The starting design is a nanobody that sits against the strands and neighbouring loops of acetolactate synthase from Rhodobacterales, possibly a single domain of that enzyme. No experimental measurements are used here: structures and binding effects are all computational predictions.

Target: MHLSDVLLDNNPGELWVRFRFIAPKIGSDIGRIGYDVASVDMEHLCQTLAVTYVAKYELDAARVVISLSDRPIEFGRTSPDATQFFEAYRLEQSRCIWEGL

Starting nanobody: QVQLQESGGGLVQAGGSLRLSCAASGGTSGIGQMAWFRQAPGKAREFAAGIQVLEGATDYEDSVKGRFTISRDNAKNTMYLQMNSLKPEDTAVYYCAAILTGEWIPGVSASLVNYWGKGTQVTVSS

Predicted structure:
């Protein structure tokens, strides 16, 4: 799993910081990581990497979005064979609070 | 918890257009995907179009591709279905649907839907 993009997105009317990862195992036939397991990993990524990034760059992030894709996919796109998971968090006092929206 | 309100249905001649709206209210946290389903007389409720709430990726049932466009306005918590080049076969009750999982599921099954709207009738006359 590796971070492919960080996007600072103001289009929703507030700052959303998007951390986009490539995670081949979520689409694998063998040893596949399902959404339930991956959701724990995404929360951990928010609480560790995203909180640190937001603090380092002094961002006023209203939301953090963590995305996993088994392959490179352009933002806002999908493909028929791709597996993609998404989670959103609100930051309160350096804590990621799951919101899902 | 989540309440979904459809609007915009009606009677239209073949070749015409309609725009459906679905306003979401209540506890909308946790919605990862929204969709339009439709149920024609005597048929099962079937997927028509879906949208990923966080990034806006879309998926369409083959018979509506190129004619229907799903979109969402995040500020209004409202999903839309623009239906162009309507055919009598599009006659159905159209249901707004919300799915809580963050897994993107193209062509999502009705069995995975967590919240349904009450539906809006679309009738396309020849």

Residues are numbered sequentially along each chain, not by an antibody scheme. The binder's CDR1 meets target Glu99, its CDR2 lies over the surface around target Phe86, and its CDR3 makes backbone hydrogen bonds with target Gln84 and Phe86. This is the first working design, and each mutant is built from and compared with the working design of the moment.

Binder Glu103, in CDR3, forms a salt bridge with target Arg32 and rests against Tyr35 and Phe85. Is predicted binding preserved, improved or reduced by Glu103Val? Greatly reduced. The mutant has no reliable placement, probably because valine is short and cannot pair with the arginine's charge.

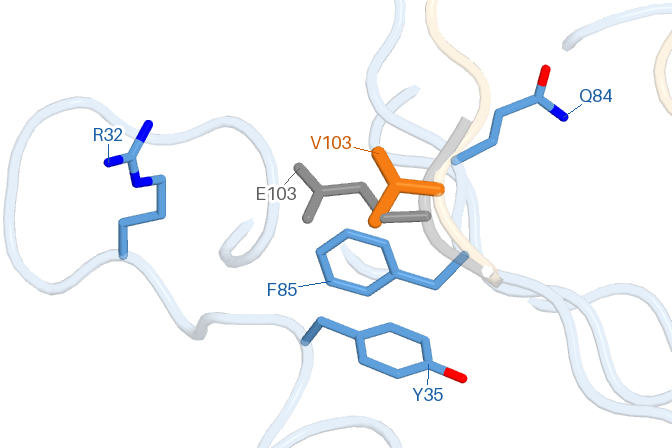
Glu103Val beside target Arg32, Tyr35 and Phe85, with the old side chain gray, the new one orange and target residues blue. These views use one predicted model apiece and draw its polar contacts as dashes; some don't hold up in repeat predictions, and the text doesn't count them.

Binder Gly30 in CDR1 shares a backbone hydrogen bond with target Glu99. In CDR2, Leu54 contacts target Trp16, Val65, Phe86, Glu87 and Ala88 and bonds to Arg18 through its backbone, while Gly56 grazes target Gly76. If only gains are worth keeping, does Gly30Arg/Leu54His/Gly56Leu qualify? It doesn't; predicted binding falls steeply. The binder shifts, with Arg30 against target Trp98 to Gly100 and Leu56 making little contact. His54 bonds to Arg18 but otherwise keeps only Val65 and Phe86. That thinner hydrophobic contact may matter, though the changes cannot be separated.

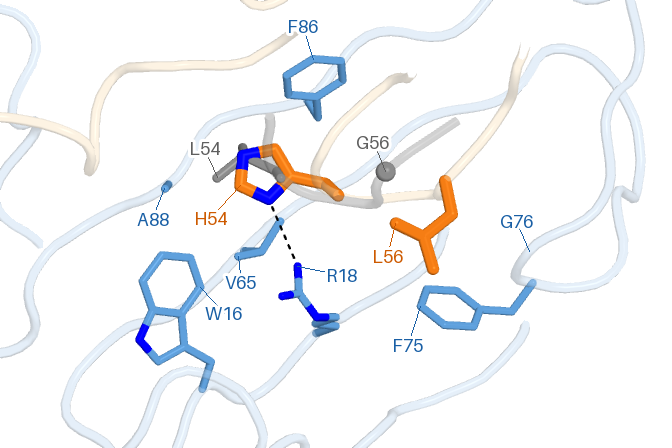
Leu54His and Gly56Leu near target Trp16, Arg18, Val65, Phe75 and Phe86.

Binder Gln52, in CDR2, leans on target Phe86. Briefly, what does Gln52Val do to predicted binding? It impairs it severely, leaving no dependable pose. A short, branched side chain may fail to reach the ring or may disturb the loop.

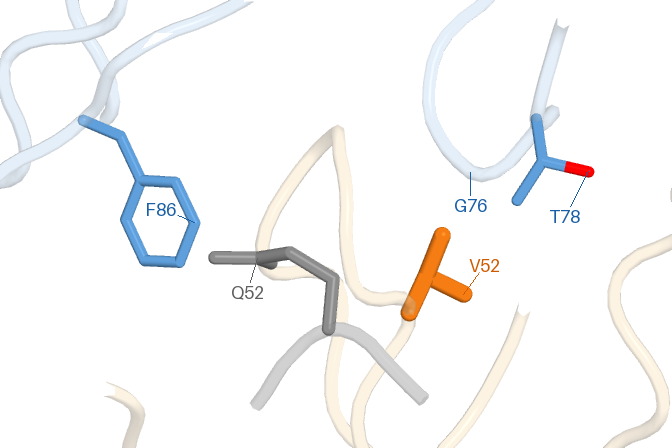
Gln52Val near target Gly76, Thr78 and Phe86.

Binder Ile31 in CDR1 has no steady contact. In CDR3, Thr101 brushes target Tyr35, and the backbone of Gly102 bonds to Tyr35 and Phe86. Does Ile31Val/Thr101Val/Gly102Ser preserve, improve or reduce predicted binding? It reduces it sharply, and the complex becomes uncertain. Serine may crowd a close backbone pairing, but it is not tested alone.

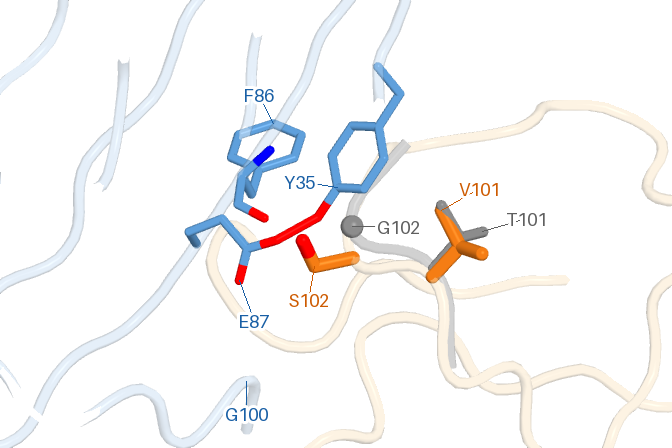
Gly102Ser and Thr101Val, overlaid on the earlier pose, near target Tyr35 and Phe86.

Binder Ser29, in CDR1, touches target Glu99. Does Ser29Phe earn a place by raising predicted binding? It does, and it joins the working design. Phe29 meets the same Glu99; the ring may cover more surface, but no new partner explains the gain.

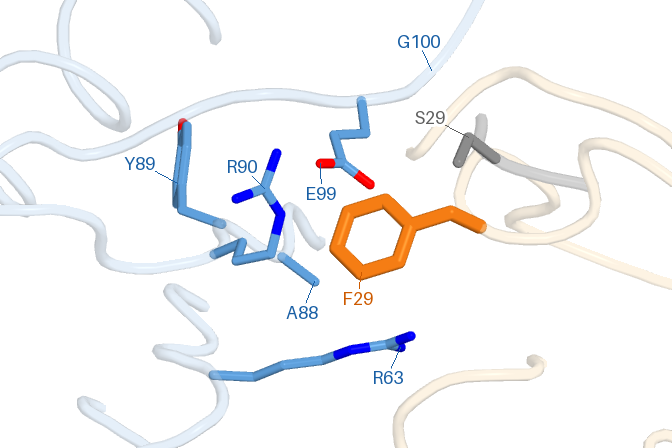
Ser29Phe near target Tyr89, Arg90 and Glu99.

Binder Gly30 now only skims target Glu99 and Gly100, Gln52 lies on Phe86, and Ala57 in CDR2 meets Arg77 and Thr78. What is the forecast for Gly30Arg/Gln52Glu/Ala57Ile? Binding improves, and all three changes are carried forward. Arg30 lies against target Trp98 and bonds to its backbone, Glu52 keeps Phe86, and Ile57 adds Gly76 and Phe86. Binder Glu55 gains a bond to the Gly76 backbone, while Phe29 loses Glu99 and Gly102 loses Tyr35. Fuller packing is a plausible reason, with no single change credited.

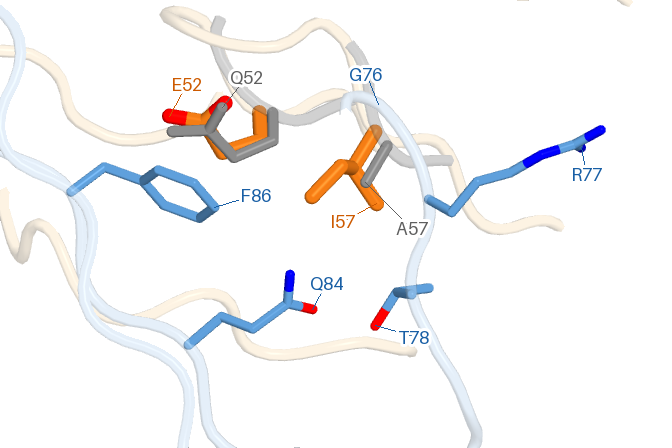
Ala57Ile and Gln52Glu near target Gly76, Arg77, Thr78 and Phe86.

Binder Thr101 is only just in contact with target Tyr35. Is predicted binding preserved, improved or reduced following Thr101His? Reduced. His101 settles more fully against Tyr35, so the contacts do not explain the loss.

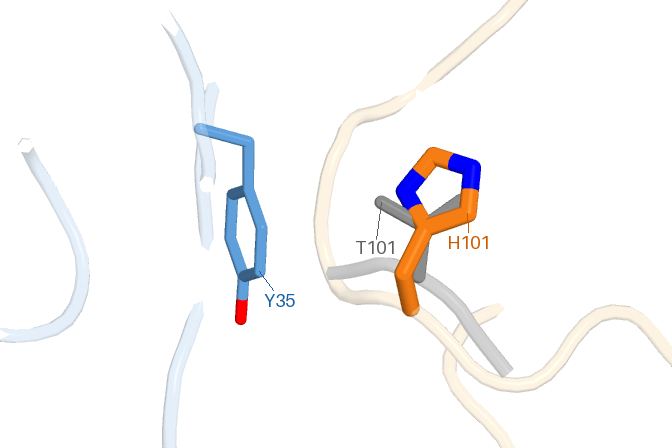
Thr101His beside target Tyr35.

Binder Ile57 covers target Gly76, Arg77, Thr78 and Phe86. On a budget reserved for improvements, does Ile57Leu qualify? It qualifies; predicted binding goes up, and Leu57 enters the working design. Its partners are unchanged, so leucine's branching, farther from the backbone, may simply fit this surface better.

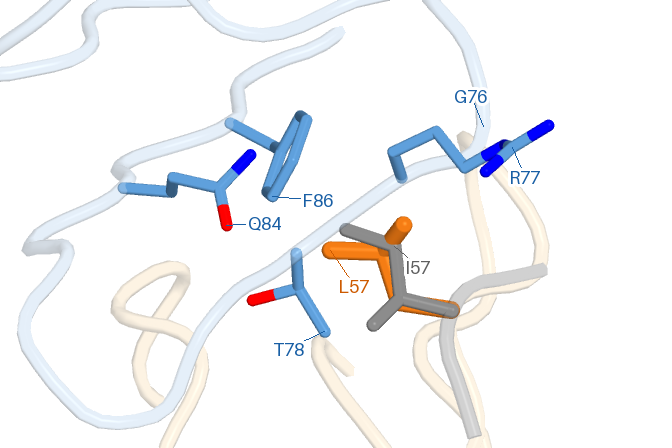
Ile57Leu against target Gly76, Arg77, Thr78 and Phe86.

Binder Thr28 in CDR1 grazes target Trp98, Gly100 and Leu101, Leu54 occupies the patch around Trp16 and Val65, and Leu57 spans Gly76 to Thr78 and Phe86. How does Thr28Leu/Leu54Glu/Leu57Trp affect predicted binding? It impairs it badly, with no trustworthy pose. A charge in a largely hydrophobic patch or excess bulk at position 57 could each be responsible.

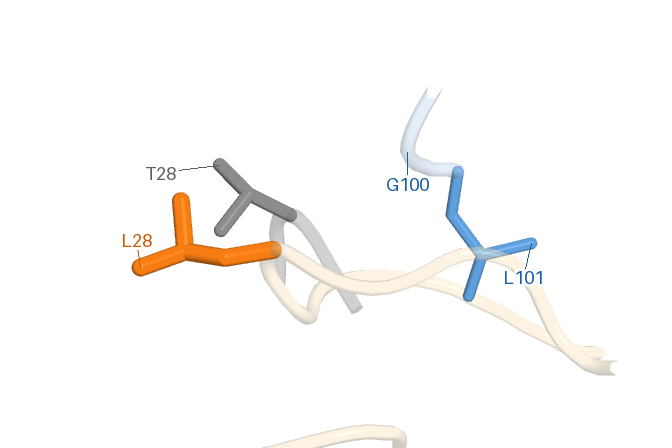
Thr28Leu, overlaid on the earlier pose, near target Gly100 and Leu101.

Binder Glu55 lies along target Phe75, Gly76 and Phe86 and bonds to the Gly76 backbone. With Glu55Met, is binding expected to hold, rise or fall? It falls a long way. Met55 keeps both rings but loses the hydrogen bond. Binder Leu54, Leu57 and Glu103 also lose target Val65, Thr78 and Tyr35 respectively, suggesting that the carboxylate helps seat the whole binder.

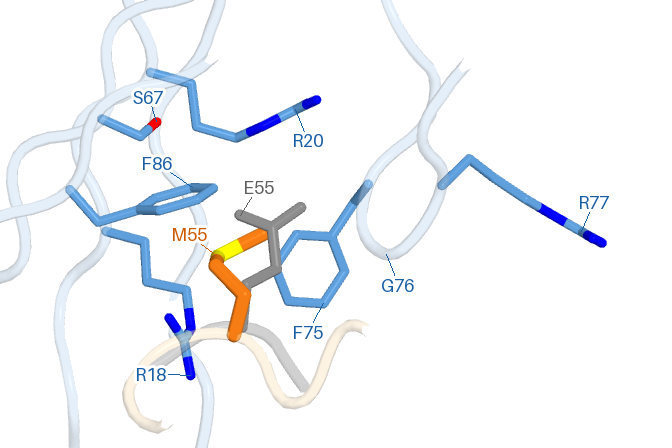
Glu55Met near target Arg20, Phe75, Gly76 and Phe86.

Binder Phe29 now lightly touches target Trp98, Gly100 and Leu101, Thr101 brushes Tyr35, and Gly102 pairs with the Phe86 backbone. Does Phe29Trp/Thr101Val/Gly102Phe make the cut as a predicted gain? It doesn't; binding drops heavily and no clear pose emerges. There may be no room for a ring at position 102, although both mutants that replace this glycine also carry Thr101Val.

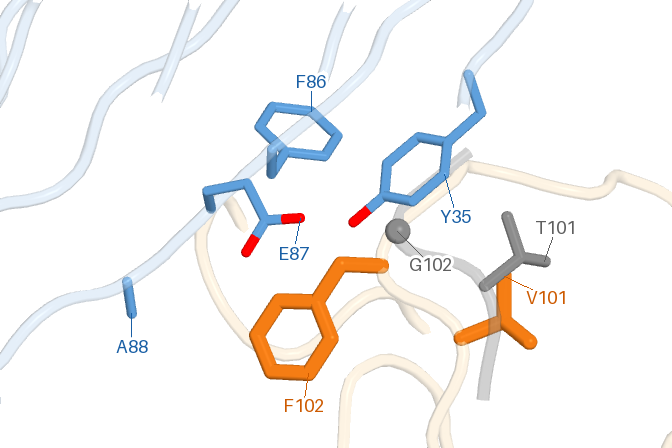
Gly102Phe and Thr101Val near target Tyr35, Phe86 and Glu87.

Binder Ile31 now contacts target Leu101, Leu54 sits by Trp16 and Val65, and Glu103 pairs with Arg32. In short, what is predicted for Ile31Leu/Leu54Asn/Glu103Lys? Much weaker binding, without a credible placement. Lysine would face a like charge and asparagine would offer less hydrophobic surface, but their shares of the loss are unknown.

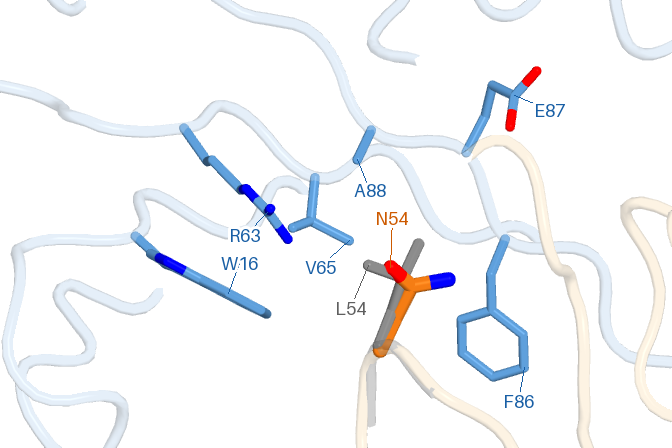
Leu54Asn, overlaid on the earlier pose, near target Trp16, Val65 and Phe86.

Binder Thr101 still sits at the edge of target Tyr35. Does Thr101Gln preserve, improve or reduce predicted binding? It reduces it. Gln101 finds no steady partner, although binder Glu55 regains a salt bridge to target Arg20 that it had in the starting design. Since histidine makes more contact and glutamine less, and both lose, threonine may matter for the loop's shape.

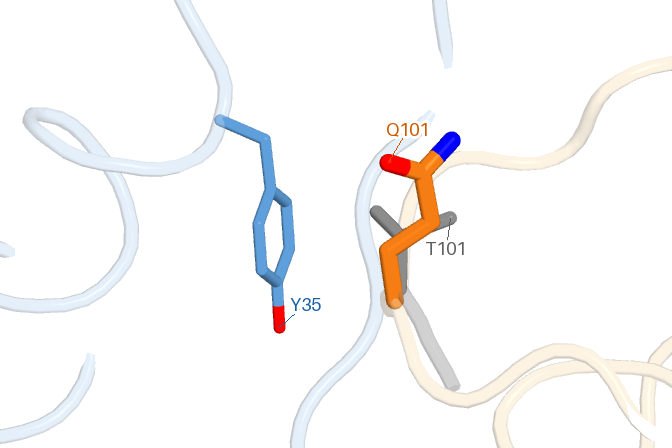
Thr101Gln beside target Tyr35.

In the working design, binder Arg30 rests on target Trp98 and Glu87 and forms a salt bridge with the latter. Is Arg30Leu worth keeping for a predicted gain? It isn't; binding goes far down. Leu30 merely skims target Gly100 and Leu101. Binder Thr58 gains a backbone bond to target Thr78, but Trp104 loses its bond there and Leu57 loses Arg77 and Thr78. Arginine's reach and charge probably anchor this side.

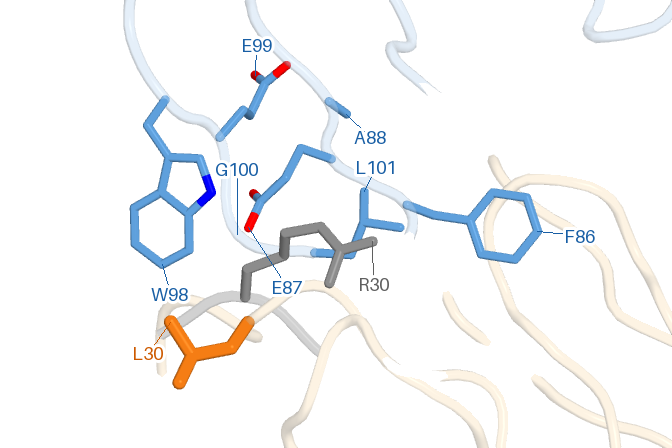
Arg30Leu near target Glu87, Trp98, Gly100 and Leu101.

Binder Glu55 bonds to target Gly76, Thr101 grazes Tyr35, and Glu103 bridges to Arg32. What does Glu55Asp/Thr101Phe/Glu103Met do to computed binding? It impairs it greatly, leaving the pose unresolved. Aspartate may fall short of Gly76 and methionine cannot form the salt bridge, but neither is tested alone.

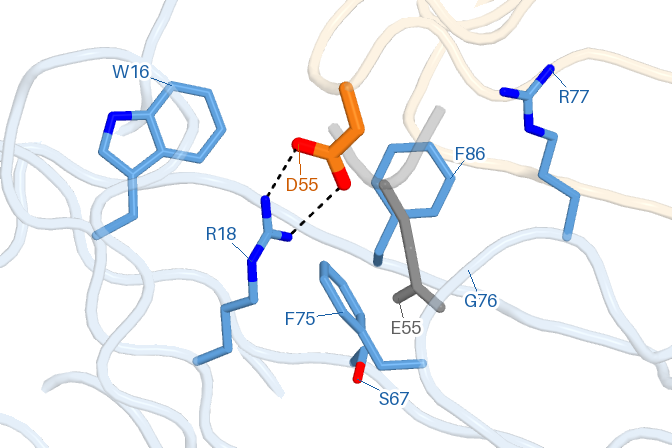
Glu55Asp near target Arg18, Phe75, Gly76 and Phe86.

Binder Leu54 nestles among target Trp16, Val65, Phe86, Glu87 and Ala88. Is predicted binding preserved, improved or reduced by Leu54Arg? Drastically reduced, with no reliable pose. A long, charged side chain probably suits neither this hydrophobic patch nor nearby target Arg18, consistent with the losses in every mutant that puts a polar residue here.

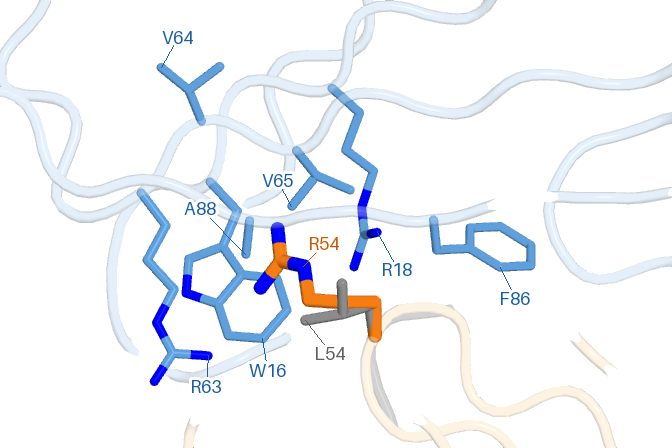
Leu54Arg, overlaid on the earlier pose, near target Trp16, Arg18, Val65 and Phe86.

The best design overall carries Ser29Phe/Gly30Arg/Gln52Glu/Ala57Leu. It is predicted to bind far better than the start, with a confidently modelled interface.

Final nanobody: QVQLQESGGGLVQAGGSLRLSCAASGGTFRIGQMAWFRQAPGKAREFAAGIEVLEGLTDYEDSVKGRFTISRDNAKNTMYLQMNSLKPEDTAVYYCAAILTGEWIPGVSASLVNYWGKGTQVTVSS

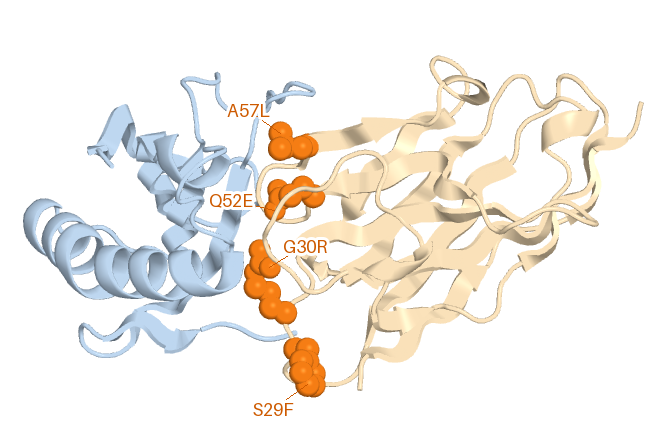
The whole final complex, with the target pale blue, the binder pale orange and side chains that differ from the start as orange spheres.

The predictions favor a binder gathered around target Phe86. In CDR2, that means leucine at 54 for the Trp16 and Val65 patch, leucine at 57 along Gly76 to Thr78, glutamate or glutamine at 52, and glutamate at 55 to bond with the Gly76 backbone. Two salt bridges flank this core, from binder Arg30 to target Glu87 and from binder Glu103 to target Arg32. Binder Gly102 and Trp104 supply the backbone pairing with target Phe86 and Gln84, though glycine is never replaced alone and tryptophan is never varied. Phenylalanine at 29 helps when introduced but ends up with little contact.

The predictions argue against polar or charged side chains at binder position 54, valine at 52, histidine or glutamine in place of Thr101, and hydrophobic replacements for Arg30, Glu55 or Glu103.